Antibody Fv design against an ArsR family transcriptional regulator

Target, an ArsR family transcriptional regulator from Natronorubrum: MASIHDNLFTALADPERRQILFDLADEPDSVNIDSPPDTIANGGNERFKRYHVHLPMLDDYGFINWYPNANAIESGPQFDEIMPVLEVLVDHRKTFPATSL

Starting binder, with heavy (HC) and light (LC) chains each numbered sequentially: VH: EVQLQESGPSLVKPSQTLSLTCSVTGDFNPEDVWSWIRKFPGNKLEYMGYIFEESDTDYHPSLKSRISITRDTSKNQHYLQLSSVTTEDTATYYCANGHYHYWGEGTLVTVSA VL: DIVLTQSPATLSVTPGDSVSLSCRASQSVDALLHWYQQKSHESPRLLIKYASTSVSGIPSRFSGSGSGTDFTLSINSVETEDFGMYFCQQLEELPLTFGGGTKLEIK

Co-folded model of the target and the binder:
């Protein structure tokens, strides 16, 4: 059985999933209306992955609550457990090479 | 808990349109992703397509000219239409919840003259 | 299309054996691979999601591993109810595809 940190590692392996989690780390109590960039909204495969993979995976892990009928995303019940790691990554983003995060 | 049930004719003649209904009950999100999958004789599975929200659909390229997936949210039903069927379309057809992968019981459709 | 190759095609075992089923992808699917079980006259049942994530209600003897192109479903101490077909499915790229399946049968 994968641990919460193993799940976090899987979640962070994709740039779109990273962006979702980092945005929530900056505004953890906000509810976001899902408005992806045009490249994702119009991109066939990337749009599929957002709605069939990325959002469902993050929701399954408990890192977000995704409300498809309201087109909304908020931090989930496991978010506080991963927030310390996310904060480190967000706070030190500029010390990493541009291609790393 | 989510339950899905396929319904429709079990026998369809070549060149006709196959029409199936998926009825969804239980504790489900009506705005989830809903998929159709079929299993051919010989245990080969083929993902046919999905519908998300009102009309965001995608279809397997080999079926794109013949397939239509639609929904009626007021009835909690999803519909598959496959036109111009041949005997190669004989299969067990399943509907599934794409997010949680709950599957219906499946319905065998035979295409025969 | 991403091709998923499952091996062996058939695996004959005695209850109590531990087994591993292979799924190899023609290109990387990251961790975006699900495992399903399908017994005779039943619909598929999700066993493992995202290569290694457990599914509620599935016995702990089922586990998954791998990423990229090579994936394994492990069944620790096979039980008589485990006989049937096993399929992998990739979710990395449209069209979604399934492997050809592995039949787990009693020896």
């Amino acid at each position: 059985m994968a641990s919460i940190h193993d799940n976090l590692f899987t979640a962070l392996a994709d740039p779109e999933r990273r962006q979702i989690l980092f945005d929530l780390a900056d505004e953890p109590d906000s509810v976001n209306i899902d408005s992806p960039p045009d490249t994702i909204a119009n991109g066939g495969n990337e749009r599929f992955k957002r709605y069939h993979v990325h959002l469902p995976m993050l929701d399954d892990y408990g890192f977000i609550n995704w409300y498809p009928n309201a087109n909304a995303i908020e931090s989930g019940p496991q978010f506080d457990e991963i927030m310390p790691v996310l904060e480190v990554l967000v706070d030190h983003r500029k010390t990493f090479p541009a291609t790393s995060l | 808990e989510v339950q899905l049930q396929e319904s429709g004719p079990s026998l369809v003649k070549p060149s006709q349109t196959l029409s199936l209904t998926c009825s969804v009950t239980g504790d489900f999100n009506p705005e989830d992703v809903w998929s159709w999958i079929r299993k051919f004789p010989g245990n080969k599975l083929e993902y046919m397509g999905y519908i998300f929200e009102e009309s965001d659909t995608d279809y397997h390229p080999s079926l794109k000219s013949r397939i239509s997936i639609t929904r009626d949210t007021s009835k909690n039903q999803h519909y598959l239409q496959l036109s111009s069927v041949t005997t190669e379309d004989t299969a067990t057809y399943y509907c599934a919840n794409g997010h949680y992968h709950y599957w219906g019981e499946g319905t065998l459709v035979t295409v025969s003259a | 299309d991403i091709v998923l190759t499952q091996s062996p095609a058939t695996l004959s075992v005695t209850p109590g054996d531990s087994v591993s089923l292979s799924c190899r992808a023609s290109q990387s699917v990251d961790a975006l691979l699900h495992w399903y079980q399908q017994k005779s006259h039943e619909s598929p049942r999700l066993l493992i999601k995202y290569a290694s994530t457990s599914v509620s209600g599935i016995p702990s003897r089922f586990s998954g591993s791998g990423s990229g192109t090579d994936f394994t479903l492990s069944i620790n101490s096979v039980e008589t109810e485990d006989f049937g077909m096993y399929f992998c499915q990739q979710l990395e790229e449209l069209p979604l595809t399934f492997g050809g399946g592995t039949k787990l049968e009693i020896k």

Every structure and binding outcome here comes from computation rather than experiment.

Design 1. The changes are LC Tyr50Phe and Leu94Thr. The tyrosine hydrogen-bonds to target Asp60 and the Met57 backbone, while the leucine contacts target Asn45 and Phe48. After these changes, the binder is predicted to bind more loosely. LC Thr94 keeps its contacts, but LC Phe50 loses both hydrogen bonds, making the missing hydroxyl a plausible cause. The starting binder remains the parent sequence, which only an improved design replaces.

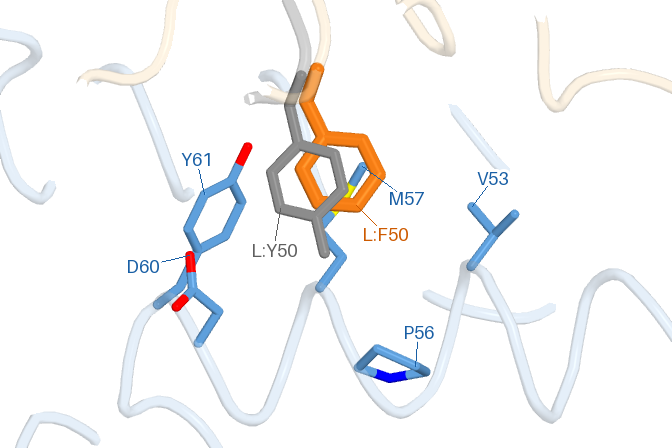
LC Tyr50Phe near target Met57 and Asp60, with the old side chain gray, the new one orange and target residues blue. Here and below, any dashes link polar atoms that lie close in one sampled model; the text counts only contacts that most of the models share.

Design 2. HC Tyr50Val and Tyr100Arg join LC Leu32Lys and Leu94Arg. HC Tyr100 has no stable contact; the others cover target Phe48, His52 and Val53. With these changes, the binder is predicted to bind far less tightly. No reliable complex emerges, perhaps because hydrophobic contacts give way to charges and a smaller side chain.

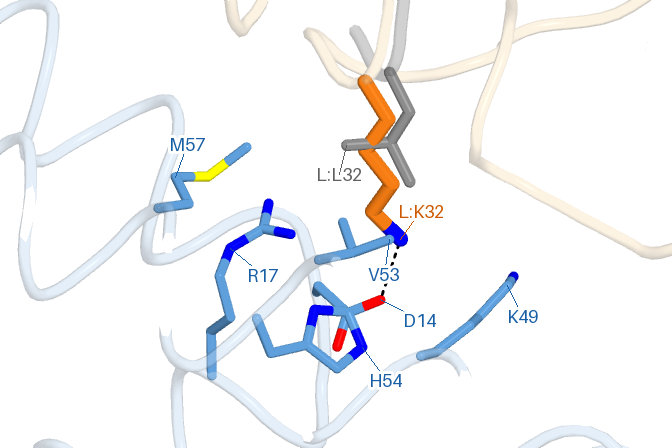
LC Leu32Lys near target Lys49, Val53 and Met57.

Design 3. HC Phe52Asp and His99Pro accompany LC Thr53Ile and Leu91Asp. The old residues touch target Tyr51, Pro56, Tyr61 and Val53, respectively. In predicted binding, this variant is severely impaired. Its placement is uncertain, so contacts cannot explain the result, although burying aspartate beside nonpolar groups is generally costly.

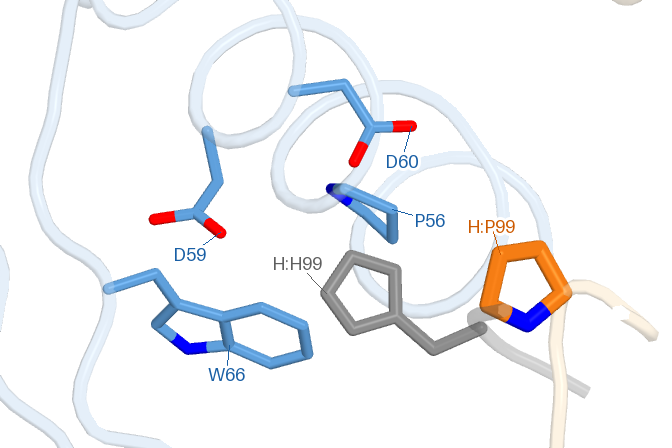
HC His99Pro, laid onto the parent's pose, near target Pro56 and Trp66.

Design 4. The changes are HC Val33Phe, Phe52Asp and Tyr100Phe. The first two positions touch target His52 and Tyr51, while the third has no steady partner. Grafting them onto the parent sequence loosens its predicted grip. HC Phe33 reaches target Phe48, and HC Asp52 pairs with target Arg47. However, HC Asp56 loses its salt bridge to that arginine and LC Tyr50 its hydrogen bond to target Asp60, which may outweigh the gains.

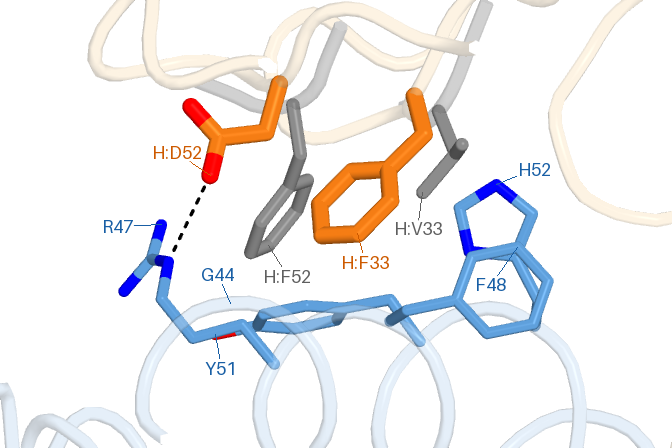
HC Val33Phe and Phe52Asp near target Arg47 and Phe48, with the parent laid onto the new pose.

Design 5. HC Phe52Asp and His99Pro replace residues resting on target Tyr51 and Pro56. After this pair, binding is expected to be weaker. HC Asp52 bridges to target Arg47, and HC Pro99 meets target His52. LC Tyr50 loses its hydrogen bond to target Asp60 and its contact with target Tyr61, suggesting that a change in one chain can unsettle the other.

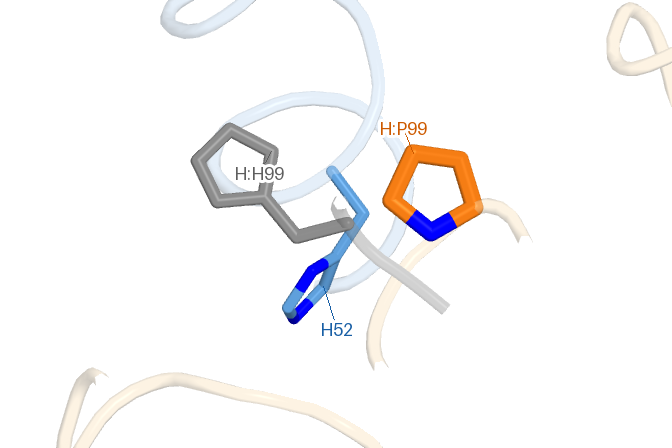
HC His99Pro beside target His52, with the parent laid onto the new pose.

Design 6. LC Ala31Arg and Ser52Glu alter an alanine that grazes target Thr10 and a serine without a steady contact. With both, the modelled binder appears to hold less tightly. The arginine hydrogen-bonds to target Thr10 and the glutamate brushes target Ala2, but LC Thr53 leaves target Tyr61. A peripheral hydrogen bond, competing with water, may not repay the lost packing.

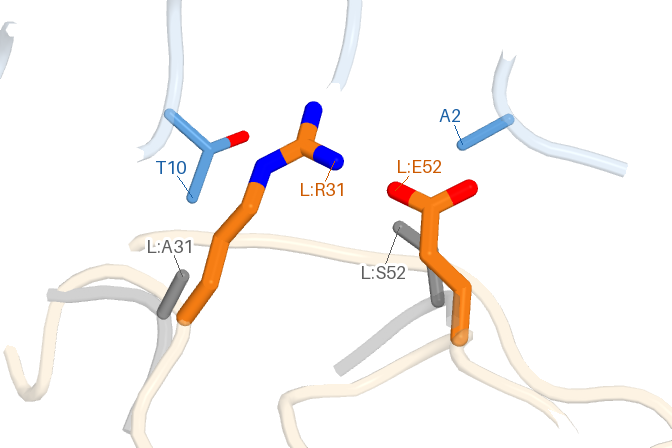
LC Ala31Arg and Ser52Glu near target Ala2 and Thr10.

Design 7. HC Glu31Lys, Val33Phe and Gly98Asn come with LC Glu92Asp. HC Glu31 touches target Pro68 and Asn69, the valine touches target His52, the glycine has no partner, and LC Glu92 pairs with target Lys49. Predicted binding is improved, and this becomes the parent sequence. HC Lys31 lies against target Tyr51, Trp66 and Pro68, while HC Phe33 meets target Phe48, Tyr51 and His52, the last also grazed by HC Asn98. LC Asp92 keeps the salt bridge and adds a backbone hydrogen bond. Fuller coverage of the target's aromatic rings probably helps.

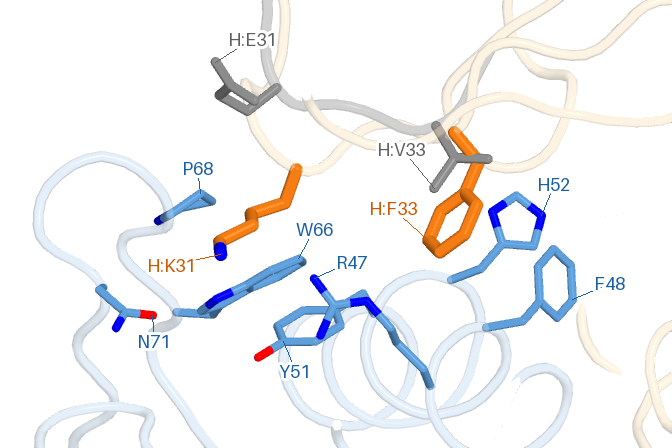
HC Glu31Lys and Val33Phe near target Phe48, Tyr51 and Trp66, with the old binder laid onto the new pose.

Design 8. HC Glu53Phe joins LC Thr53His and Leu91Ser. The glutamate pairs with target Arg47, the threonine grazes target Tyr61, and the leucine skims target Phe48, Lys49, His52 and Val53. Adding these to the parent sequence improves its predicted grip, and all three carry forward. LC His53 and Tyr50 now rest against target Tyr61, a possible source of the gain. LC Ser91 makes only light contact, and HC Phe53 nothing lasting.

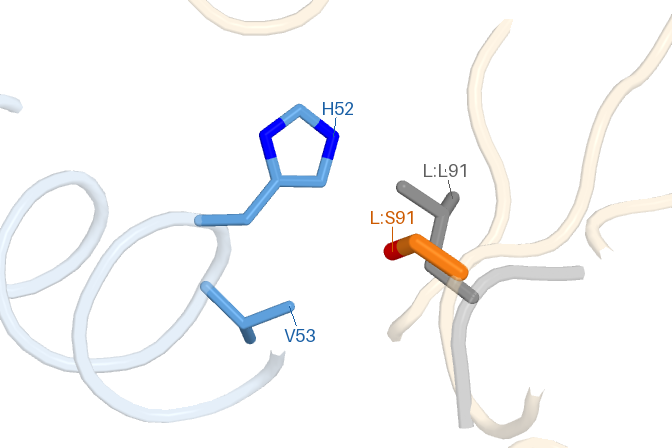
LC Leu91Ser near target His52 and Val53.

Design 9. LC Asp92Trp and Leu94His replace the salt-bridge partner of target Lys49 and a leucine contacting target Asn45 and Phe48. After these changes, the binder is predicted to bind much more loosely. The tryptophan lies on target Lys49 and Val53, and the histidine on target Phe48, but the binder shifts. Losing the salt bridge and the backbone hydrogen bond to target Asn45 may contribute.

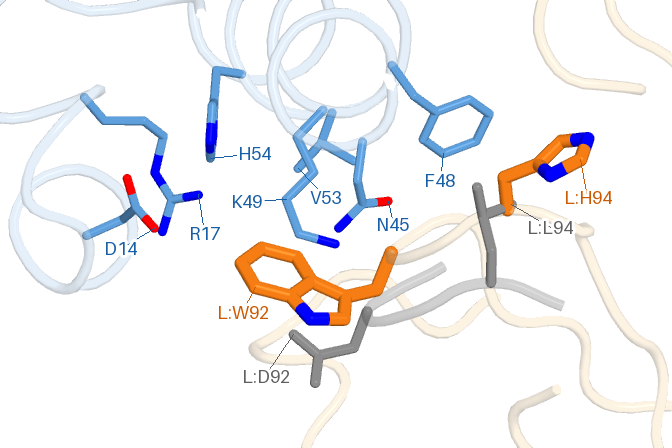
LC Asp92Trp and Leu94His near target Asn45, Phe48 and Lys49.

Design 10. HC Phe33Val and His99Pro accompany LC His53Ile. HC Phe33 covers target Phe48, Tyr51 and His52; HC His99 touches target His52 and Pro56; LC His53 meets target Tyr61. With these changes, the binder is expected to bind far less tightly. The isoleucine keeps its partner, but valine retains only target His52 and proline only target Pro56. Reduced packing is a likely cause, along with the lost hydrogen bond from LC Tyr50 to target Asp60.

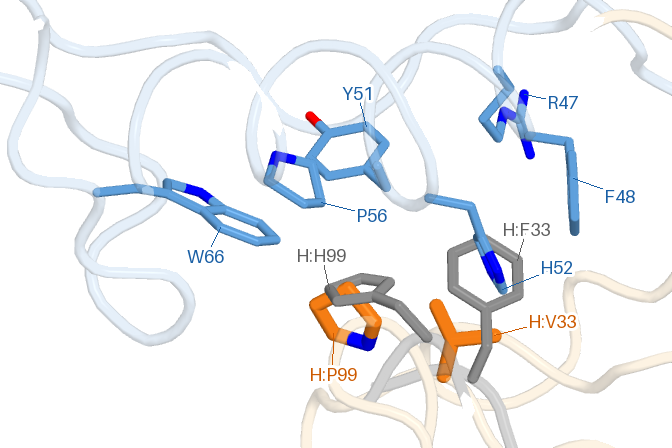
HC His99Pro and Phe33Val near target Phe48, His52 and Pro56.

Design 11. HC Phe33Glu comes with LC Ser52Gly and Ser91Lys. The phenylalanine sits among the target's aromatic rings, while both serines make only glancing contact. Computed binding is greatly impaired. HC Glu33 hydrogen-bonds to target His52 but leaves the other rings, and LC Lys91 only skims the surface. Both charges probably give up hydration for little return.

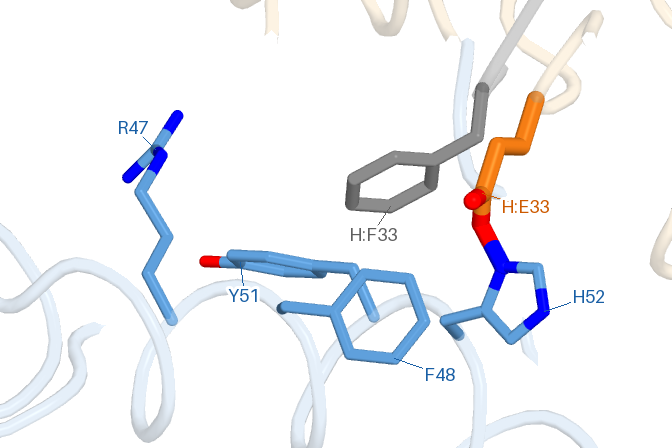
HC Phe33Glu near target Phe48, Tyr51 and His52.

Design 12. HC Phe33Leu joins LC Lys49Gln, Ser54Lys and Leu96Ile. HC Phe33 and LC Leu96 share target Phe48, LC Lys49 pairs with target Asp60, and the serine grazes target Met1. Grafting these onto the parent sequence sharply loosens its predicted grip. Target Phe48 stays covered, but HC Leu33 misses target Tyr51, LC Gln49 cannot form the salt bridge, and LC Lys54 finds no partner. The lost packing and charge pairing may both matter.

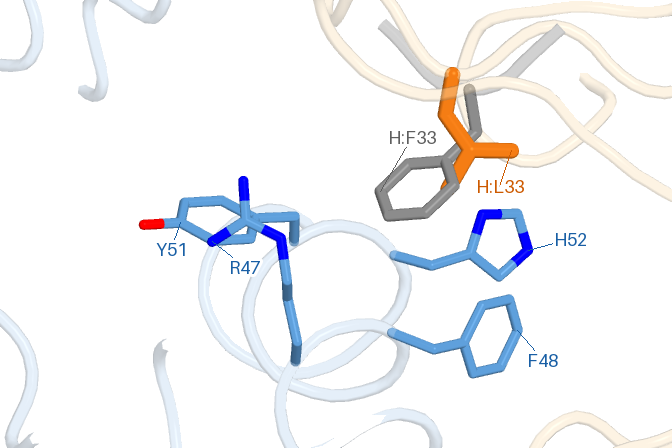
HC Phe33Leu near target Phe48, Tyr51 and His52.

Design 13. HC His99Tyr accompanies LC Glu93Gln, Leu94Met and Leu96Val. The histidine touches target His52 and Pro56, the glutamate brushes target Asn45, and both leucines contact target Phe48. After these changes, binding is expected to be far weaker. No dependable arrangement is found, so disturbed packing around these residues is only a guess.

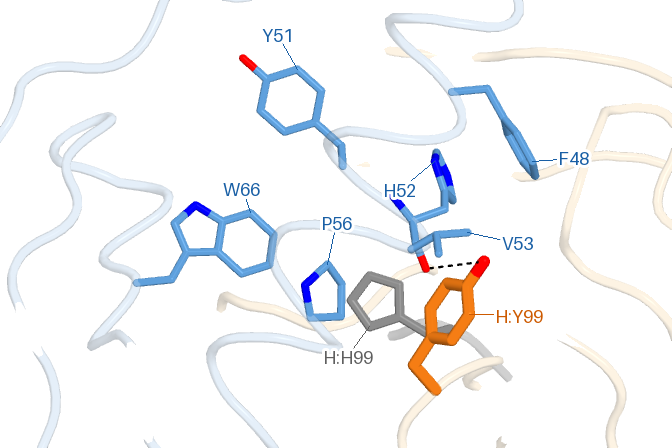
HC His99Tyr near target His52, Pro56 and Trp66.

Design 14. HC Phe33Met, Tyr50Trp and His99Trp come with LC Ser91Met. The old HC residues together cover target Phe48, Tyr51, His52 and Pro56; the serine touches only lightly. With these changes, the binder is predicted to hold less tightly. HC Trp50 keeps target Phe48 and LC Met91 adds little. HC Met33 retains only target His52, while HC Trp99 moves to target Trp66 and Pro68, apparently a poor exchange for the central contacts.

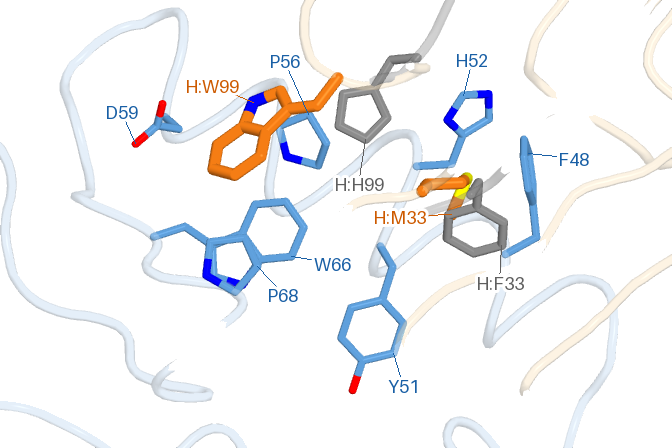
HC His99Trp and Phe33Met near target His52, Trp66 and Pro68.

Design 15. HC Phe33Val and Tyr100Leu join LC Tyr50Phe. HC Phe33 covers the aromatic cluster, HC Tyr100 grazes target His52, and LC Tyr50 hydrogen-bonds to target Met57 and Asp60. In predicted binding, the variant is strongly impaired. HC Val33 misses target Tyr51, HC Leu100 has no stable contact, and LC Phe50 forms neither hydrogen bond. As in design 1, the hydroxyl may matter.

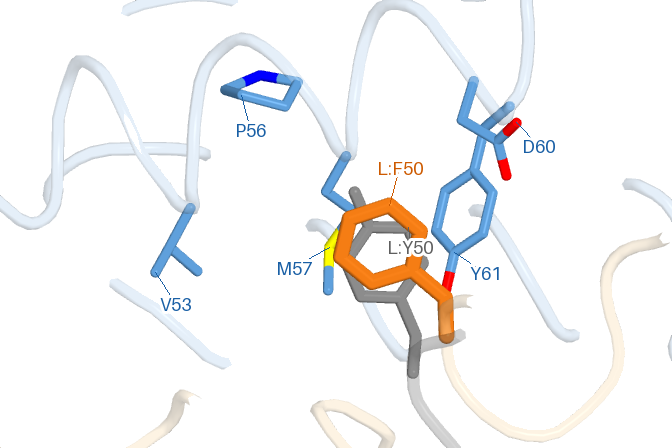
LC Tyr50Phe near target Pro56, Met57 and Asp60.

Design 16. HC Asn29Met and LC Ser91Trp replace an asparagine on target Pro68 and a serine skimming target Phe48, Lys49 and Val53. Placing them in the parent sequence greatly loosens its computed grip. The methionine keeps its partner, and the tryptophan presses against target Phe48 and His52. These contacts do not explain the loss, though the large ring may crowd the interface.

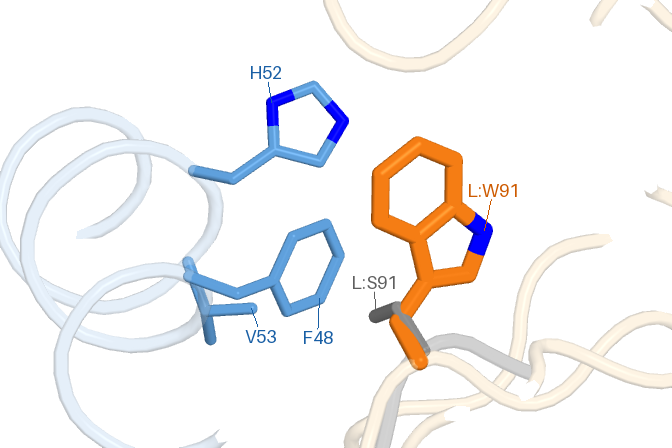
LC Ser91Trp near target Phe48, His52 and Val53.

Design 17. HC Phe52Asp and Tyr100Phe replace a ring on target Tyr51 and another grazing target His52. After these changes, the binder is predicted to bind tighter, and both are kept. HC Asp52 forms a salt bridge with target Arg47, HC Phe100 has no steady partner, and HC Lys31 regains target Tyr51 and Trp66. Unlike in design 4, the HC Asp56 salt bridge and both LC Tyr50 hydrogen bonds survive, so the new charge pair may now be a net gain.

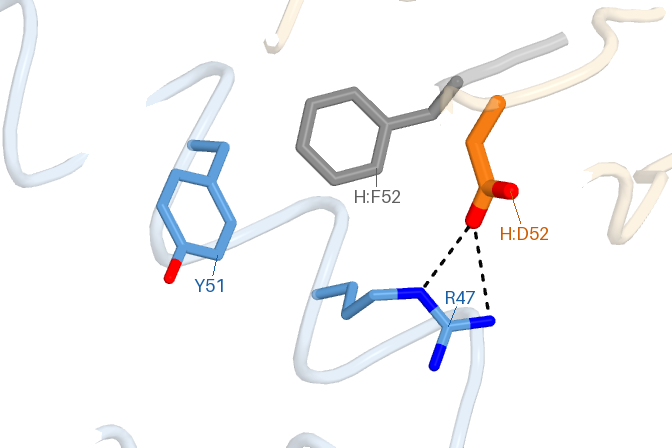
HC Phe52Asp near target Arg47 and Tyr51.

Design 18. HC Lys31Asn and His99Met accompany LC Ser91Met. The lysine spans target Tyr51, Trp66 and Pro68, the histidine touches target His52 and Pro56, and the serine makes glancing contacts. With these changes, the modelled binder appears to bind less tightly. HC Met99 keeps both partners and LC Met91 meets target His52, but HC Asn31 offers only a hydrogen bond to the target Pro68 backbone. That probably cannot replace the packing of lysine's long side chain.

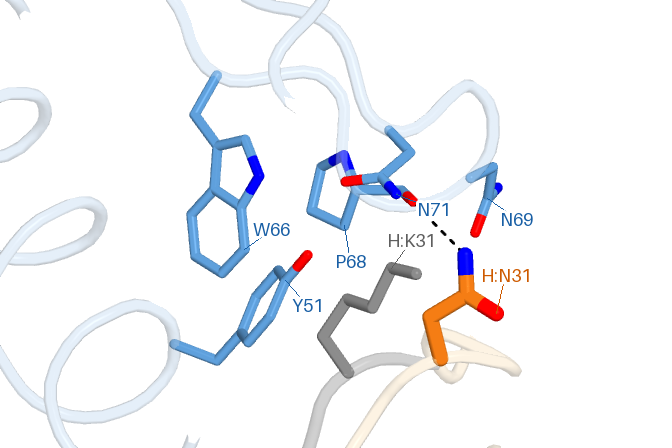
HC Lys31Asn near target Tyr51, Trp66 and Pro68.

Design 17 is the best overall, with a confidently modelled interface and far better predicted binding than the start. It carries HC Glu31Lys, Val33Phe, Phe52Asp, Glu53Phe, Gly98Asn and Tyr100Phe, plus LC Thr53His, Leu91Ser and Glu92Asp.

Final sequence: VH: EVQLQESGPSLVKPSQTLSLTCSVTGDFNPKDFWSWIRKFPGNKLEYMGYIDFESDTDYHPSLKSRISITRDTSKNQHYLQLSSVTTEDTATYYCANNHFHYWGEGTLVTVSA VL: DIVLTQSPATLSVTPGDSVSLSCRASQSVDALLHWYQQKSHESPRLLIKYASHSVSGIPSRFSGSGSGTDFTLSINSVETEDFGMYFCQQSDELPLTFGGGTKLEIK

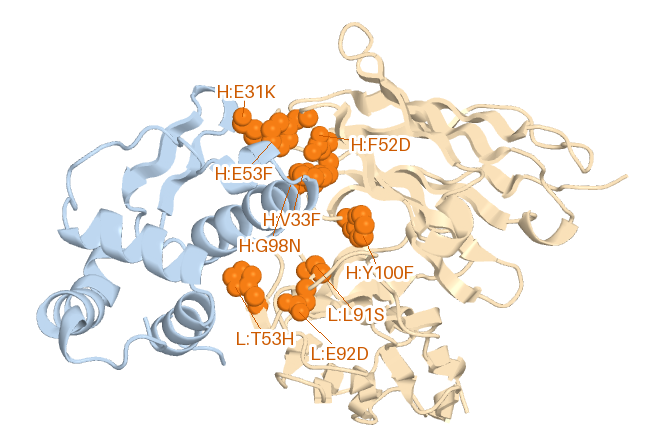
The final complex, with the target pale blue, the binder pale orange and side chains that differ from the start as orange spheres.

Because changes always come in groups, each positional preference is an inference. The predictions favor covering target Phe48, Tyr51 and His52 with rings and nonpolar side chains: phenylalanine at HC 33, tyrosine at HC 50, histidine at HC 99, and leucines at LC 94 and 96. A long lysine at HC 31 extends this packing to target Trp66 and Pro68, and histidine at LC 53 covers target Tyr61.

Around this core, they favor matched polar partners. HC Asp56 pairs with target Arg47, joined by HC Asp52 once the surrounding sequence supports it. LC Asp92 pairs with target Lys49, and LC Lys49 with target Asp60, while LC Tyr50 hydrogen-bonds to target Asp60 and the Met57 backbone.

The predictions disfavor designs that remove the HC Phe33 ring or the LC Tyr50 hydroxyl, replace HC His99 or LC Leu94, or put bulk or charge in place of the small serine at LC 91.